# Design review: a nanobody against an FCP1 homology domain

The nanobody covers a mixed surface on an FCP1 homology domain-containing protein from the Telluria group. An aspartate-rich loop lies beside helices presenting leucine, tyrosine and small polar residues, and another loop offers a tryptophan.

Target sequence: MENDDDMRHDTRSLVFLDMDDVLCLDDVHHSGLLLKIFEQTIPDYPEMWQRLVDFGAAENLRQLHAEFKPVYVISSSWATYLDREQMCEALTRTQLQFVVQNLHAEWRTPRALSSSRRDEIEGWLEAHREPSQPFIIIDDSWSGTCLAHSPLALDGHVVLCRSGFGFTKKRLKEACRQLQRQGAVGGSAPRER

Starting nanobody: QVQLVESGGGLVQAGGSLRLSCAASGRTDIIFVMAWFRQAPGKEREFVAAVNRDGSTNYADSVKGRFTISRDNAKNTVFLQMNSLKPEDTAVYYCAAGLRDKRSTNPRAYAYWGQGTQVTVSS

The predicted pose of the binder on its target:
């Protein structure tokens, strides 16, 4: 039996996670080759998995996870051509199992040919966000251009990575500050009821 | 699977114009960036221009002001309008498609390629 005086206190933060230019910085080992491996049009090879995700960016995301234990929603072009099982396999093979273990049931933003990244995220939020649930968006300045001057950015929900640099320590600190301002609590707090 | 087919190449006098087209077929919903590269005999394949879904572009310095890339998302086709052509523009022109929302100048960043179309600019 669960007694809860405020659903917001029990609701984990959301992280809308982009892949390219956030965690995936290599120009050669990229999602295009990943898709070809899954389609079996090129053979699987170890260097692809070793290079696809930047180690430093992943470690910074792991630190964000250690502090907030958020739930992840994939807000990436990867979700256009990978299904959930394929996405989870790629995350697992690149040492991002903690994302898999904490992936939202509605795991990706809706995708349409002409929609903006902002429209996709706002659509997901309208349909699935719990009232007052803390959230941040981790995207890059190229694919996330429409976010930079949006109400989402003005309200402190957007972290934009510079192209070529990804999710740096500086961006980690920005993400943490934004979640803290929203009242997000660490994932280690037990349910009081 | 994505297939790319270029057309519009040919022989033209210096100062003239050509318009290249590249039609994408198959899983065109996964294409975010389309680009043109070119390769002259004995040289490395070099970046010419790229365009993403929202119409944003970038160009190699050697073609800025002379070439215009454009995209018709409904027809899954990218175009390269080439004006004020010079003999040094002579090359095989290749269409490329990328799955990332990034207009890279590195040919290895692109997952799909056409067979190319010859452009020859005579003096």
């Amino acid at each position: 039996m669960e007694n809860d005086d405020d659903m917001r206190h029990d609701t984990r933060s959301l992280v809308f996670l982009d892949m390219d230019d956030v965690l995936c910085l290599d120009d050669v080992h990229h999602s295009g080759l990943l898709l070809k491996i899954f389609e079996q049009t090129i053979p699987d090879y170890p260097e692809m998995w070793q290079r696809l995700v930047d180690f430093g960016a992943a470690e910074n995301l792991r630190q964000l996870h250690a502090e907030f234990k958020p739930v992840y929603v994939i807000s990436s072009s990867w979700a256009t051509y990978l299904d959930r099982e394929q996405m989870c396999e790629a995350l697992t093979r690149t040492q991002l199992q903690f994302v898999v273990q904490n992936l939202h049931a509605e795991w990706r933003t809706p995708r349409a040919l002409s929609s903006s990244r902002r429209d996709e995220i706002e659509g997901w939020l309208e349909a699935h966000r719990e009232p007052s649930q803390p959230f941040i968006i981790i995207d890059d300045s190229w694919s996330g251009t429409c976010l930079a001057h949006s109400p989402l950015a003005l309200d402190g929900h957007v972290v934009l990575c510079r192209s070529g640099f990804g999710f740096t320590k500086k961006r980690l600190k920005e993400a943490c500050r934004q979640l803290q301002r929203q009242g997000a609590v660490g994932g280690s707090a037990p349910r009081e009821r | 699977q994505v297939q790319l087919v270029e057309s519009g190449g040919g022989l033209v006098q210096a100062g003239g114009s050509l318009r290249l087209s590249c039609a994408a077929s198959g899983r065109t919903d996964i294409i975010f960036v389309m680009a043109w590269f070119r390769q002259a005999p004995g040289k490395e394949r070099e970046f010419v221009a790229a365009v993403n879904r929202d119409g944003s572009t970038n160009y190699a310095d050697s073609v800025k002001g002379r070439f215009t890339i454009s995209r018709d998302n409904a027809k899954n086709t990218v175009f390269l309008q080439m004006n004020s052509l010079k003999p040094e523009d002579t090359a095989v022109y290749y269409c490329a498609a990328g799955l990332r929302d990034k207009r890279s100048t590195n040919p290895r960043a692109y997952a799909y390629w056409g067979q190319g179309t010859q452009v020859t600019v005579s003096s």

Numbering runs sequentially along each chain, without an antibody scheme, and residues are the binder's unless marked as the target's. Nothing here is measured: every structure and outcome comes from a prediction model.

## 1. Positions 56 and 99

Changing serine 56 to arginine and leucine 99 to isoleucine renders the binder more potent in prediction. In CDR2, Arg56 reaches target Trp142 and Thr145, where serine had no steady contact. In CDR3, Ile99 keeps leucine's packing against target Gly32, Leu35 and Tyr81 and adds a backbone hydrogen bond to that tyrosine. Either mutation could be responsible, and both carry forward.

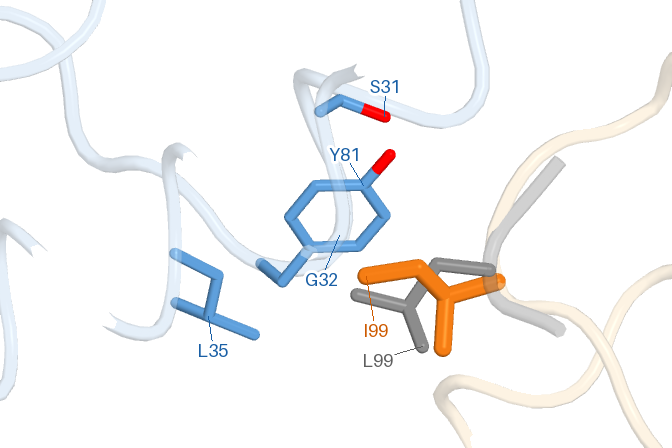
Leucine 99 (gray) to isoleucine (orange), with target Gly32, Leu35 and Tyr81 in blue. Only one of the repeated predictions is pictured each time, with dashes for its possible hydrogen bonds; the description keeps to bonds found in a majority of the models.

## 2. Positions 53 and 101

Modelling arginine 53 to phenylalanine with aspartate 101 to glutamate suggests binding about equal to the best design so far. Position 53 in CDR2 loses only a glancing contact. The longer Glu101 trades a hydrogen bond to target Trp142 for a salt bridge with target Arg117, perhaps an even exchange. Neither mutation is kept.

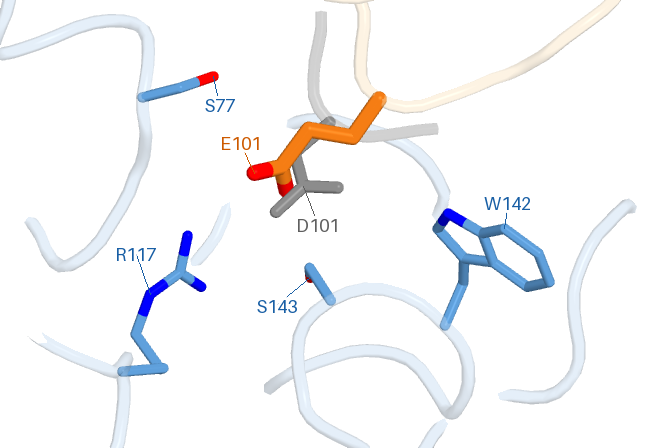
Aspartate 101 to glutamate, with target Arg117, Trp142 and Ser143.

## 3. Positions 54 and 108

Aspartate 54 to tyrosine with arginine 108 to tyrosine is predicted to make binding worse. Tyr54 in CDR2 settles against target Ser116, but Tyr108 in CDR3 loses arginine's packing with target Val28, and Arg56 leaves target Thr145. Those losses may outweigh the new contact, and the pair is dropped.

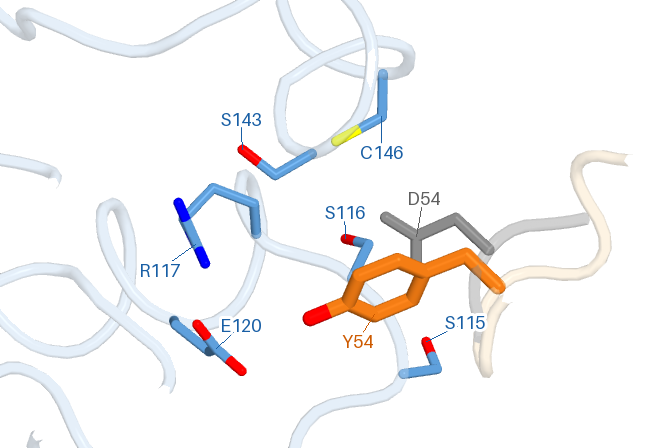
Aspartate 54 to tyrosine, with target Ser115, Ser116 and Arg117.

## 4. Positions 54 and 100

Aspartate 54 to glutamate with arginine 100 to lysine renders predicted binding far weaker. Glu54 only grazes the target. Lys100 keeps the salt bridge to target Asp27 but loses target His30, while Val33 and Asn52 stop packing against target Trp142. These shifts do not clearly explain so large a drop. Both mutations are discarded.

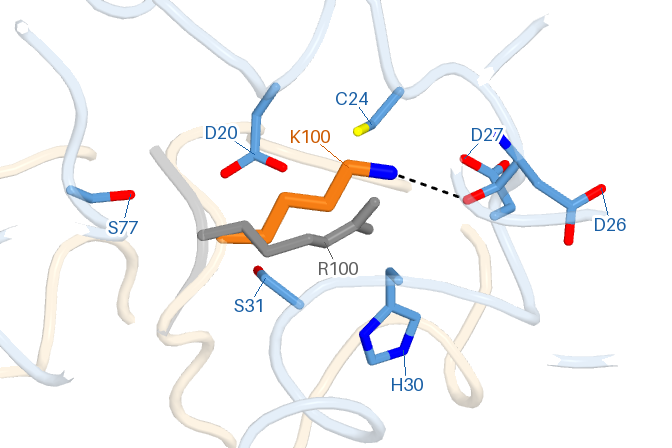
Arginine 100 to lysine in the double mutant, with target Asp20, Asp27 and His30.

## 5. Position 100

Modelling arginine 100 to lysine alone suggests poorer binding. Lysine still lies against target Asp20, but here loses both the salt bridge to target Asp27 and the hydrogen bond to the target's Asp26 backbone. Positive charge alone appears insufficient, so arginine stays. The milder drop implies that Glu54 adds to the loss in mutant 4.

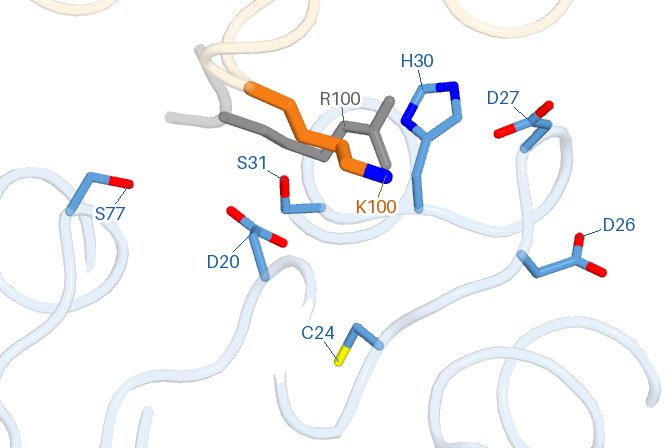
Arginine 100 to lysine alone, with target Asp20, Asp26 and Asp27.

## 6. Positions 99 and 101

Isoleucine 99 to valine with aspartate 101 to phenylalanine makes little difference to computed binding. The shorter valine keeps target Tyr81, loses target Leu35 and gains a backbone hydrogen bond to target Ser77. Phe101 packs against target Trp142, possibly offsetting the hydrogen bond that aspartate made there. Neither is adopted.

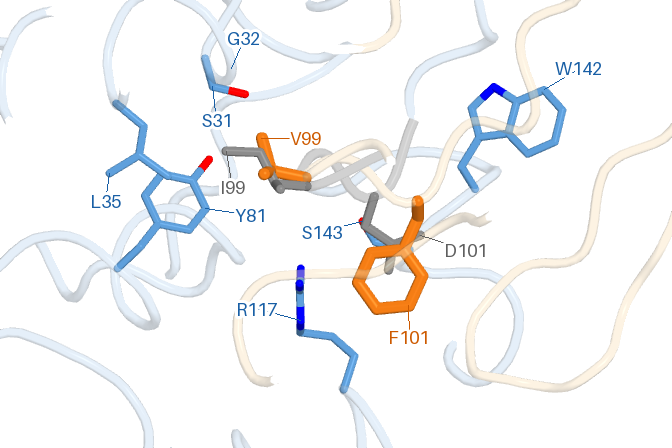
Isoleucine 99 to valine and aspartate 101 to phenylalanine, with target Leu35, Tyr81 and Trp142.

## 7. Positions 100 and 102

Arginine 100 to histidine with lysine 102 to histidine is predicted to render the binder far less potent. Both original CDR3 residues form salt bridges with target Asp27, and Lys102 also pairs with target Asp21. Shorter, mostly neutral histidines probably suit this acidic loop poorly, but the mutant cannot be placed reliably, so its contacts are unknown. It is set aside.

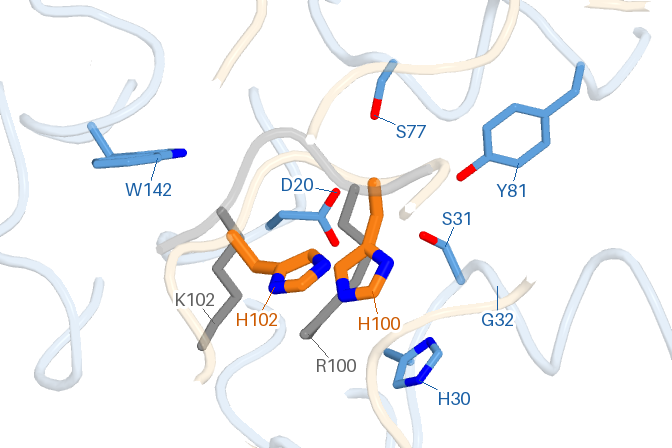
Arginine 100 and lysine 102 to histidine, with target Asp20, His30 and Trp142.

## 8. Positions 32 and 104

Modelling phenylalanine 32 to tyrosine with serine 104 to phenylalanine suggests much poorer binding. Beforehand, Phe32 in CDR1 rests on target Ser77 and Thr80, and Ser104 in CDR3 hydrogen-bonds to target Asp27. A phenylalanine side chain cannot make that bond, but the new complex is too uncertain to interpret, and neither mutation can be blamed alone. Both are dropped.

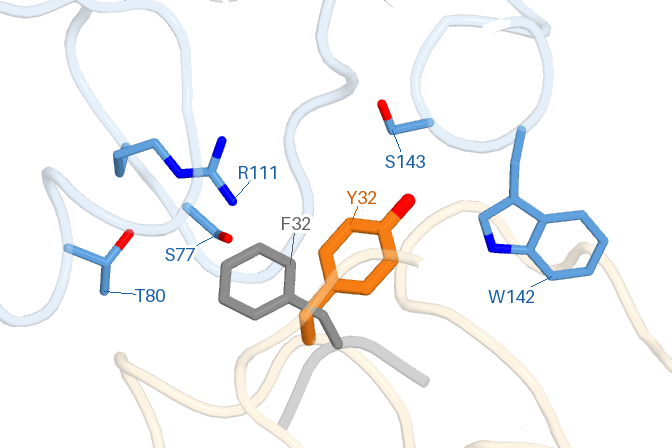
Phenylalanine 32 to tyrosine, with target Ser77 and Thr80.

## 9. Positions 54 and 102

With aspartate 54 to threonine and lysine 102 to arginine, the nanobody is expected to bind about as well. Thr54 has no stable contact. Arg102 preserves the salt bridges to target Asp21 and Asp27, suggesting that either long, positive side chain can serve. The best design so far stands.

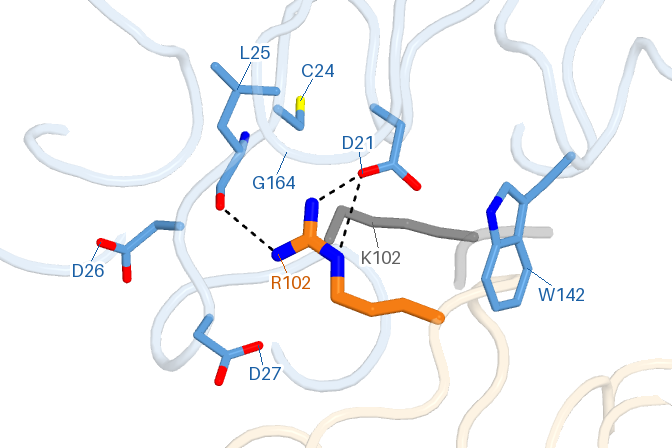
Lysine 102 to arginine, with target Asp21, Leu25 and Asp27.

## 10. Positions 99 and 100

Isoleucine 99 to leucine with arginine 100 to isoleucine lowers predicted potency. Leu99 keeps target Tyr81 but loses target Gly32 and Leu35. Ile100 still touches target Asp20 and His30, without arginine's polar bonds. A hydrocarbon may fit this polar spot badly, though the leucine could also contribute. Neither is retained.

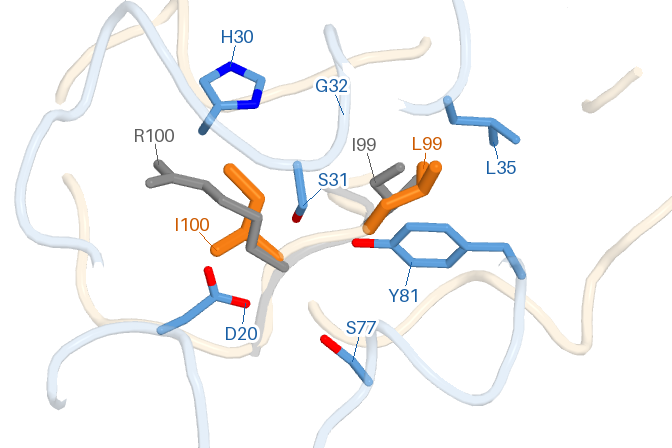
Isoleucine 99 to leucine and arginine 100 to isoleucine, with target Asp20, His30 and Tyr81.

## 11. Positions 101 and 102

Modelling aspartate 101 to asparagine with lysine 102 to asparagine points to weaker binding. Asn101 stays against target Trp142 and Ser143, whereas Asn102 forfeits the salt bridges to target Asp21 and Asp27. The lost charge and reach at 102 are the likelier cause, though not isolated. The pair is discarded.

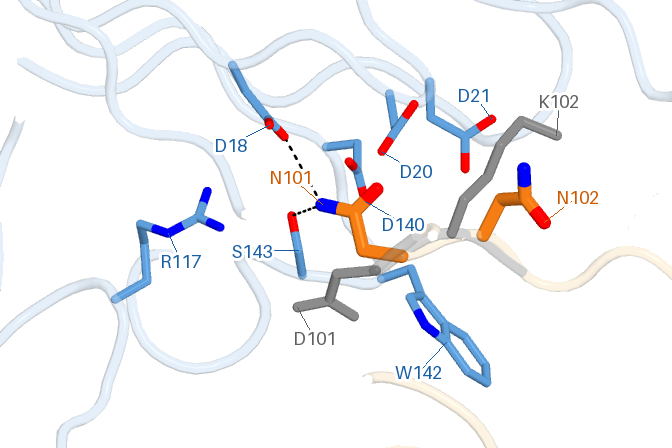
Aspartate 101 and lysine 102 to asparagine, with target Asp21, Trp142 and Ser143.

## 12. Position 52

Asparagine 52 to valine leaves predicted binding about the same. This CDR2 residue still packs against target Trp142 but no longer hydrogen-bonds to its backbone. The bond may be dispensable, or offset by new backbone bonds from Ala109 and Ala111 to target His30 and Lys36. Asparagine stays.

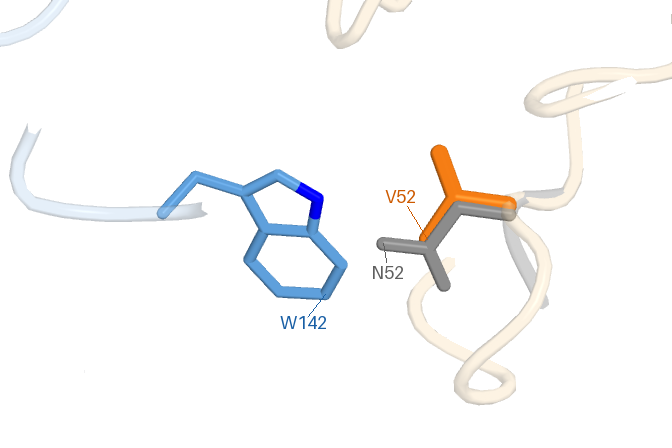
Asparagine 52 to valine beside target Trp142, with the old binder laid onto the new pose.

## 13. Positions 32 and 57

Phenylalanine 32 to glycine with threonine 57 to isoleucine renders the binder neither more nor less potent in prediction. Removing the ring ends its packing against target Ser77 and Thr80, while position 57 in CDR2 loses a faint contact with target Trp142. The ring therefore seems inessential. Neither mutation carries forward.

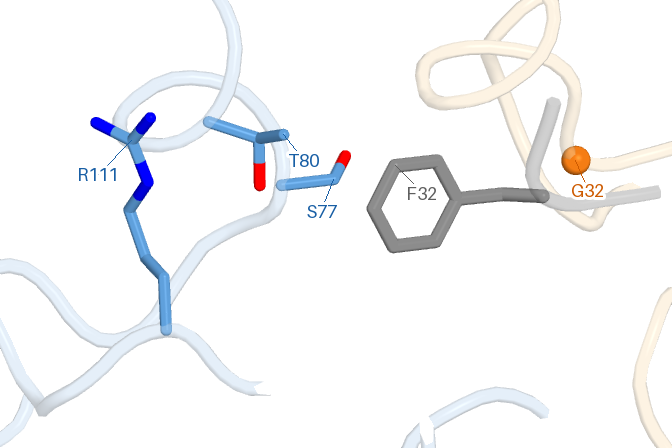
Phenylalanine 32 to glycine, with target Ser77, Thr80 and Arg111.

## 14. Position 100

Modelling arginine 100 to serine suggests better binding. Serine gives up the salt bridge to target Asp27 and instead hydrogen-bonds to target Ser31 and the backbone of target Ser31 and Gly32. Asp101 gains a backbone bond to target Asp20, and Lys102 bonds to the target's Cys24 backbone while losing its own bridge to target Asp27.

Given the lysine, histidine and isoleucine mutants, a small hydroxyl that fits against the helix seems to matter more than charge. This becomes the best design so far.

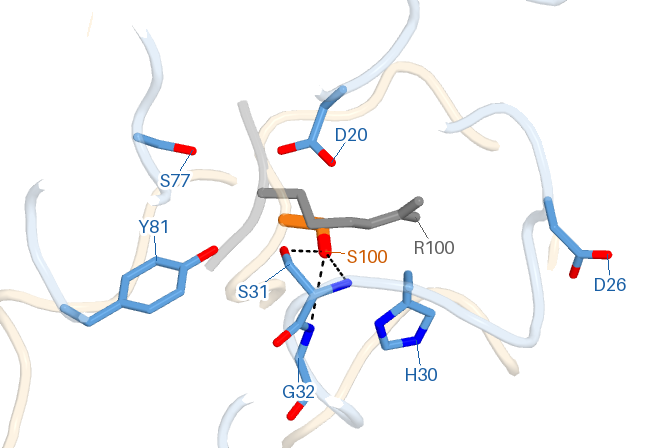
Arginine 100 to serine, with target His30, Ser31 and Gly32.

## 15. Positions 109 and 111

Alanine 109 to valine with alanine 111 to asparagine is predicted to make the nanobody bind better. Both CDR3 alanines only skim the target. Asn111 remains marginal, but the larger Val109 packs against target Asp27, and Lys102 regains its salt bridge there. Closer packing around that aspartate may explain the gain. Both mutations are kept.

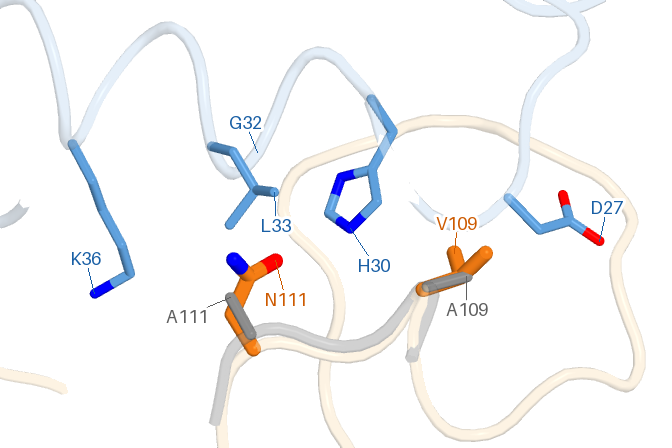
Alanine 109 to valine and alanine 111 to asparagine, with target Asp27, His30 and Lys36.

## 16. Positions 57 and 109

Threonine 57 to phenylalanine with valine 109 to arginine renders computed binding far weaker. Phe57, like threonine, merely brushes target Trp142. Arg109 gains a salt bridge to target Asp27 and a hydrogen bond to target His30, but Ser100 loses bonds to target His30 and the target's Ser31 backbone. Arginine may be disturbing that network, although Phe57 cannot be ruled out. Both are dropped.

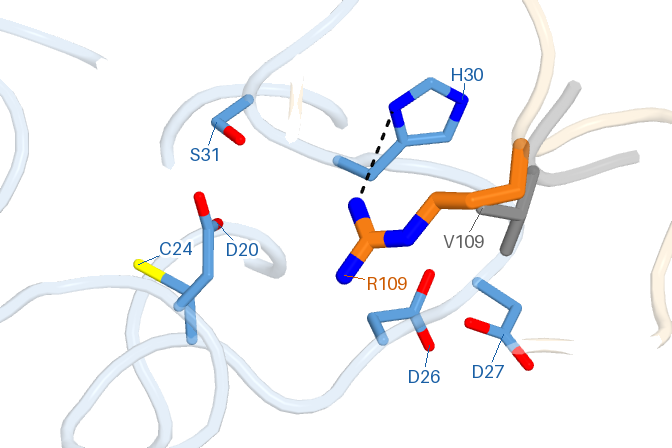
Valine 109 to arginine, with target Asp27, His30 and Ser31.

## 17. Positions 54 and 56

Modelling aspartate 54 to glycine with arginine 56 to serine suggests stronger binding. Gly54 sheds aspartate's slight contacts. Ser56 keeps arginine's packing against target Trp142 and hydrogen-bonds to that residue's backbone and to target Thr145. The same serine has no steady contact in the starting design, so glycine's flexibility or the intervening mutations may help CDR2 settle. Both mutations are kept.

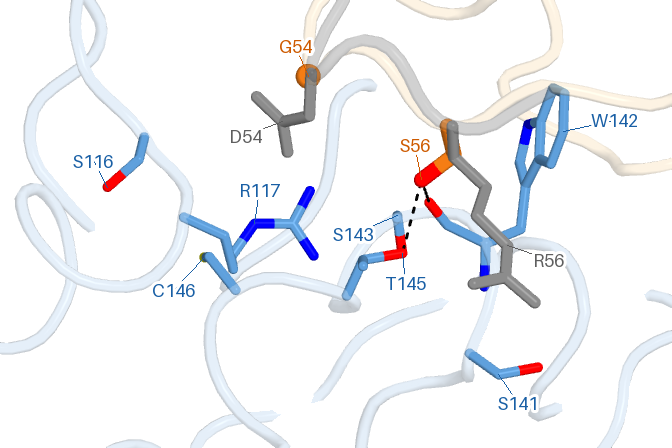
Aspartate 54 to glycine and arginine 56 to serine, with target Ser116, Trp142 and Thr145.

## What this target wants

Mutant 17 is the best overall, with a confidently modelled interface and far better predicted binding than the start. It carries Gly54, Ile99, Ser100, Val109 and Asn111, with position 56 back at serine.

Final nanobody: QVQLVESGGGLVQAGGSLRLSCAASGRTDIIFVMAWFRQAPGKEREFVAAVNRGGSTNYADSVKGRFTISRDNAKNTVFLQMNSLKPEDTAVYYCAAGISDKRSTNPRVYNYWGQGTQVTVSS

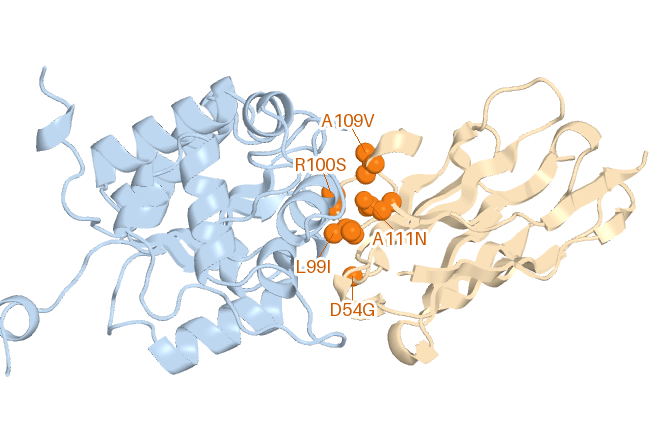
The final complex, with the target pale blue, the binder pale orange and side chains that differ from the start as orange spheres.

The predictions favor an interface led by CDR3. At the target's acidic loop, they prefer lysine or arginine at 102 to pair with target Asp21 and Asp27, with Ser104 hydrogen-bonding and a compact Val109 packing alongside. At the helices, they favor an aliphatic residue at 99 against target Tyr81, and serine at 100 beside target Ser31, the only gain traced to a single mutation. Around target Trp142, they favor a small, polar Ser56 together with Gly54, while positions 52 and 101 tolerate some variation.

The predictions argue against lysine at 100. With less certainty, because the mutations come in pairs, they also disfavor histidine or isoleucine there, neutral residues at 102, glutamate or tyrosine at 54, aromatics at 104 or 108, and arginine at 109. Even on this acidic surface, an extra salt bridge does not guarantee better predicted binding.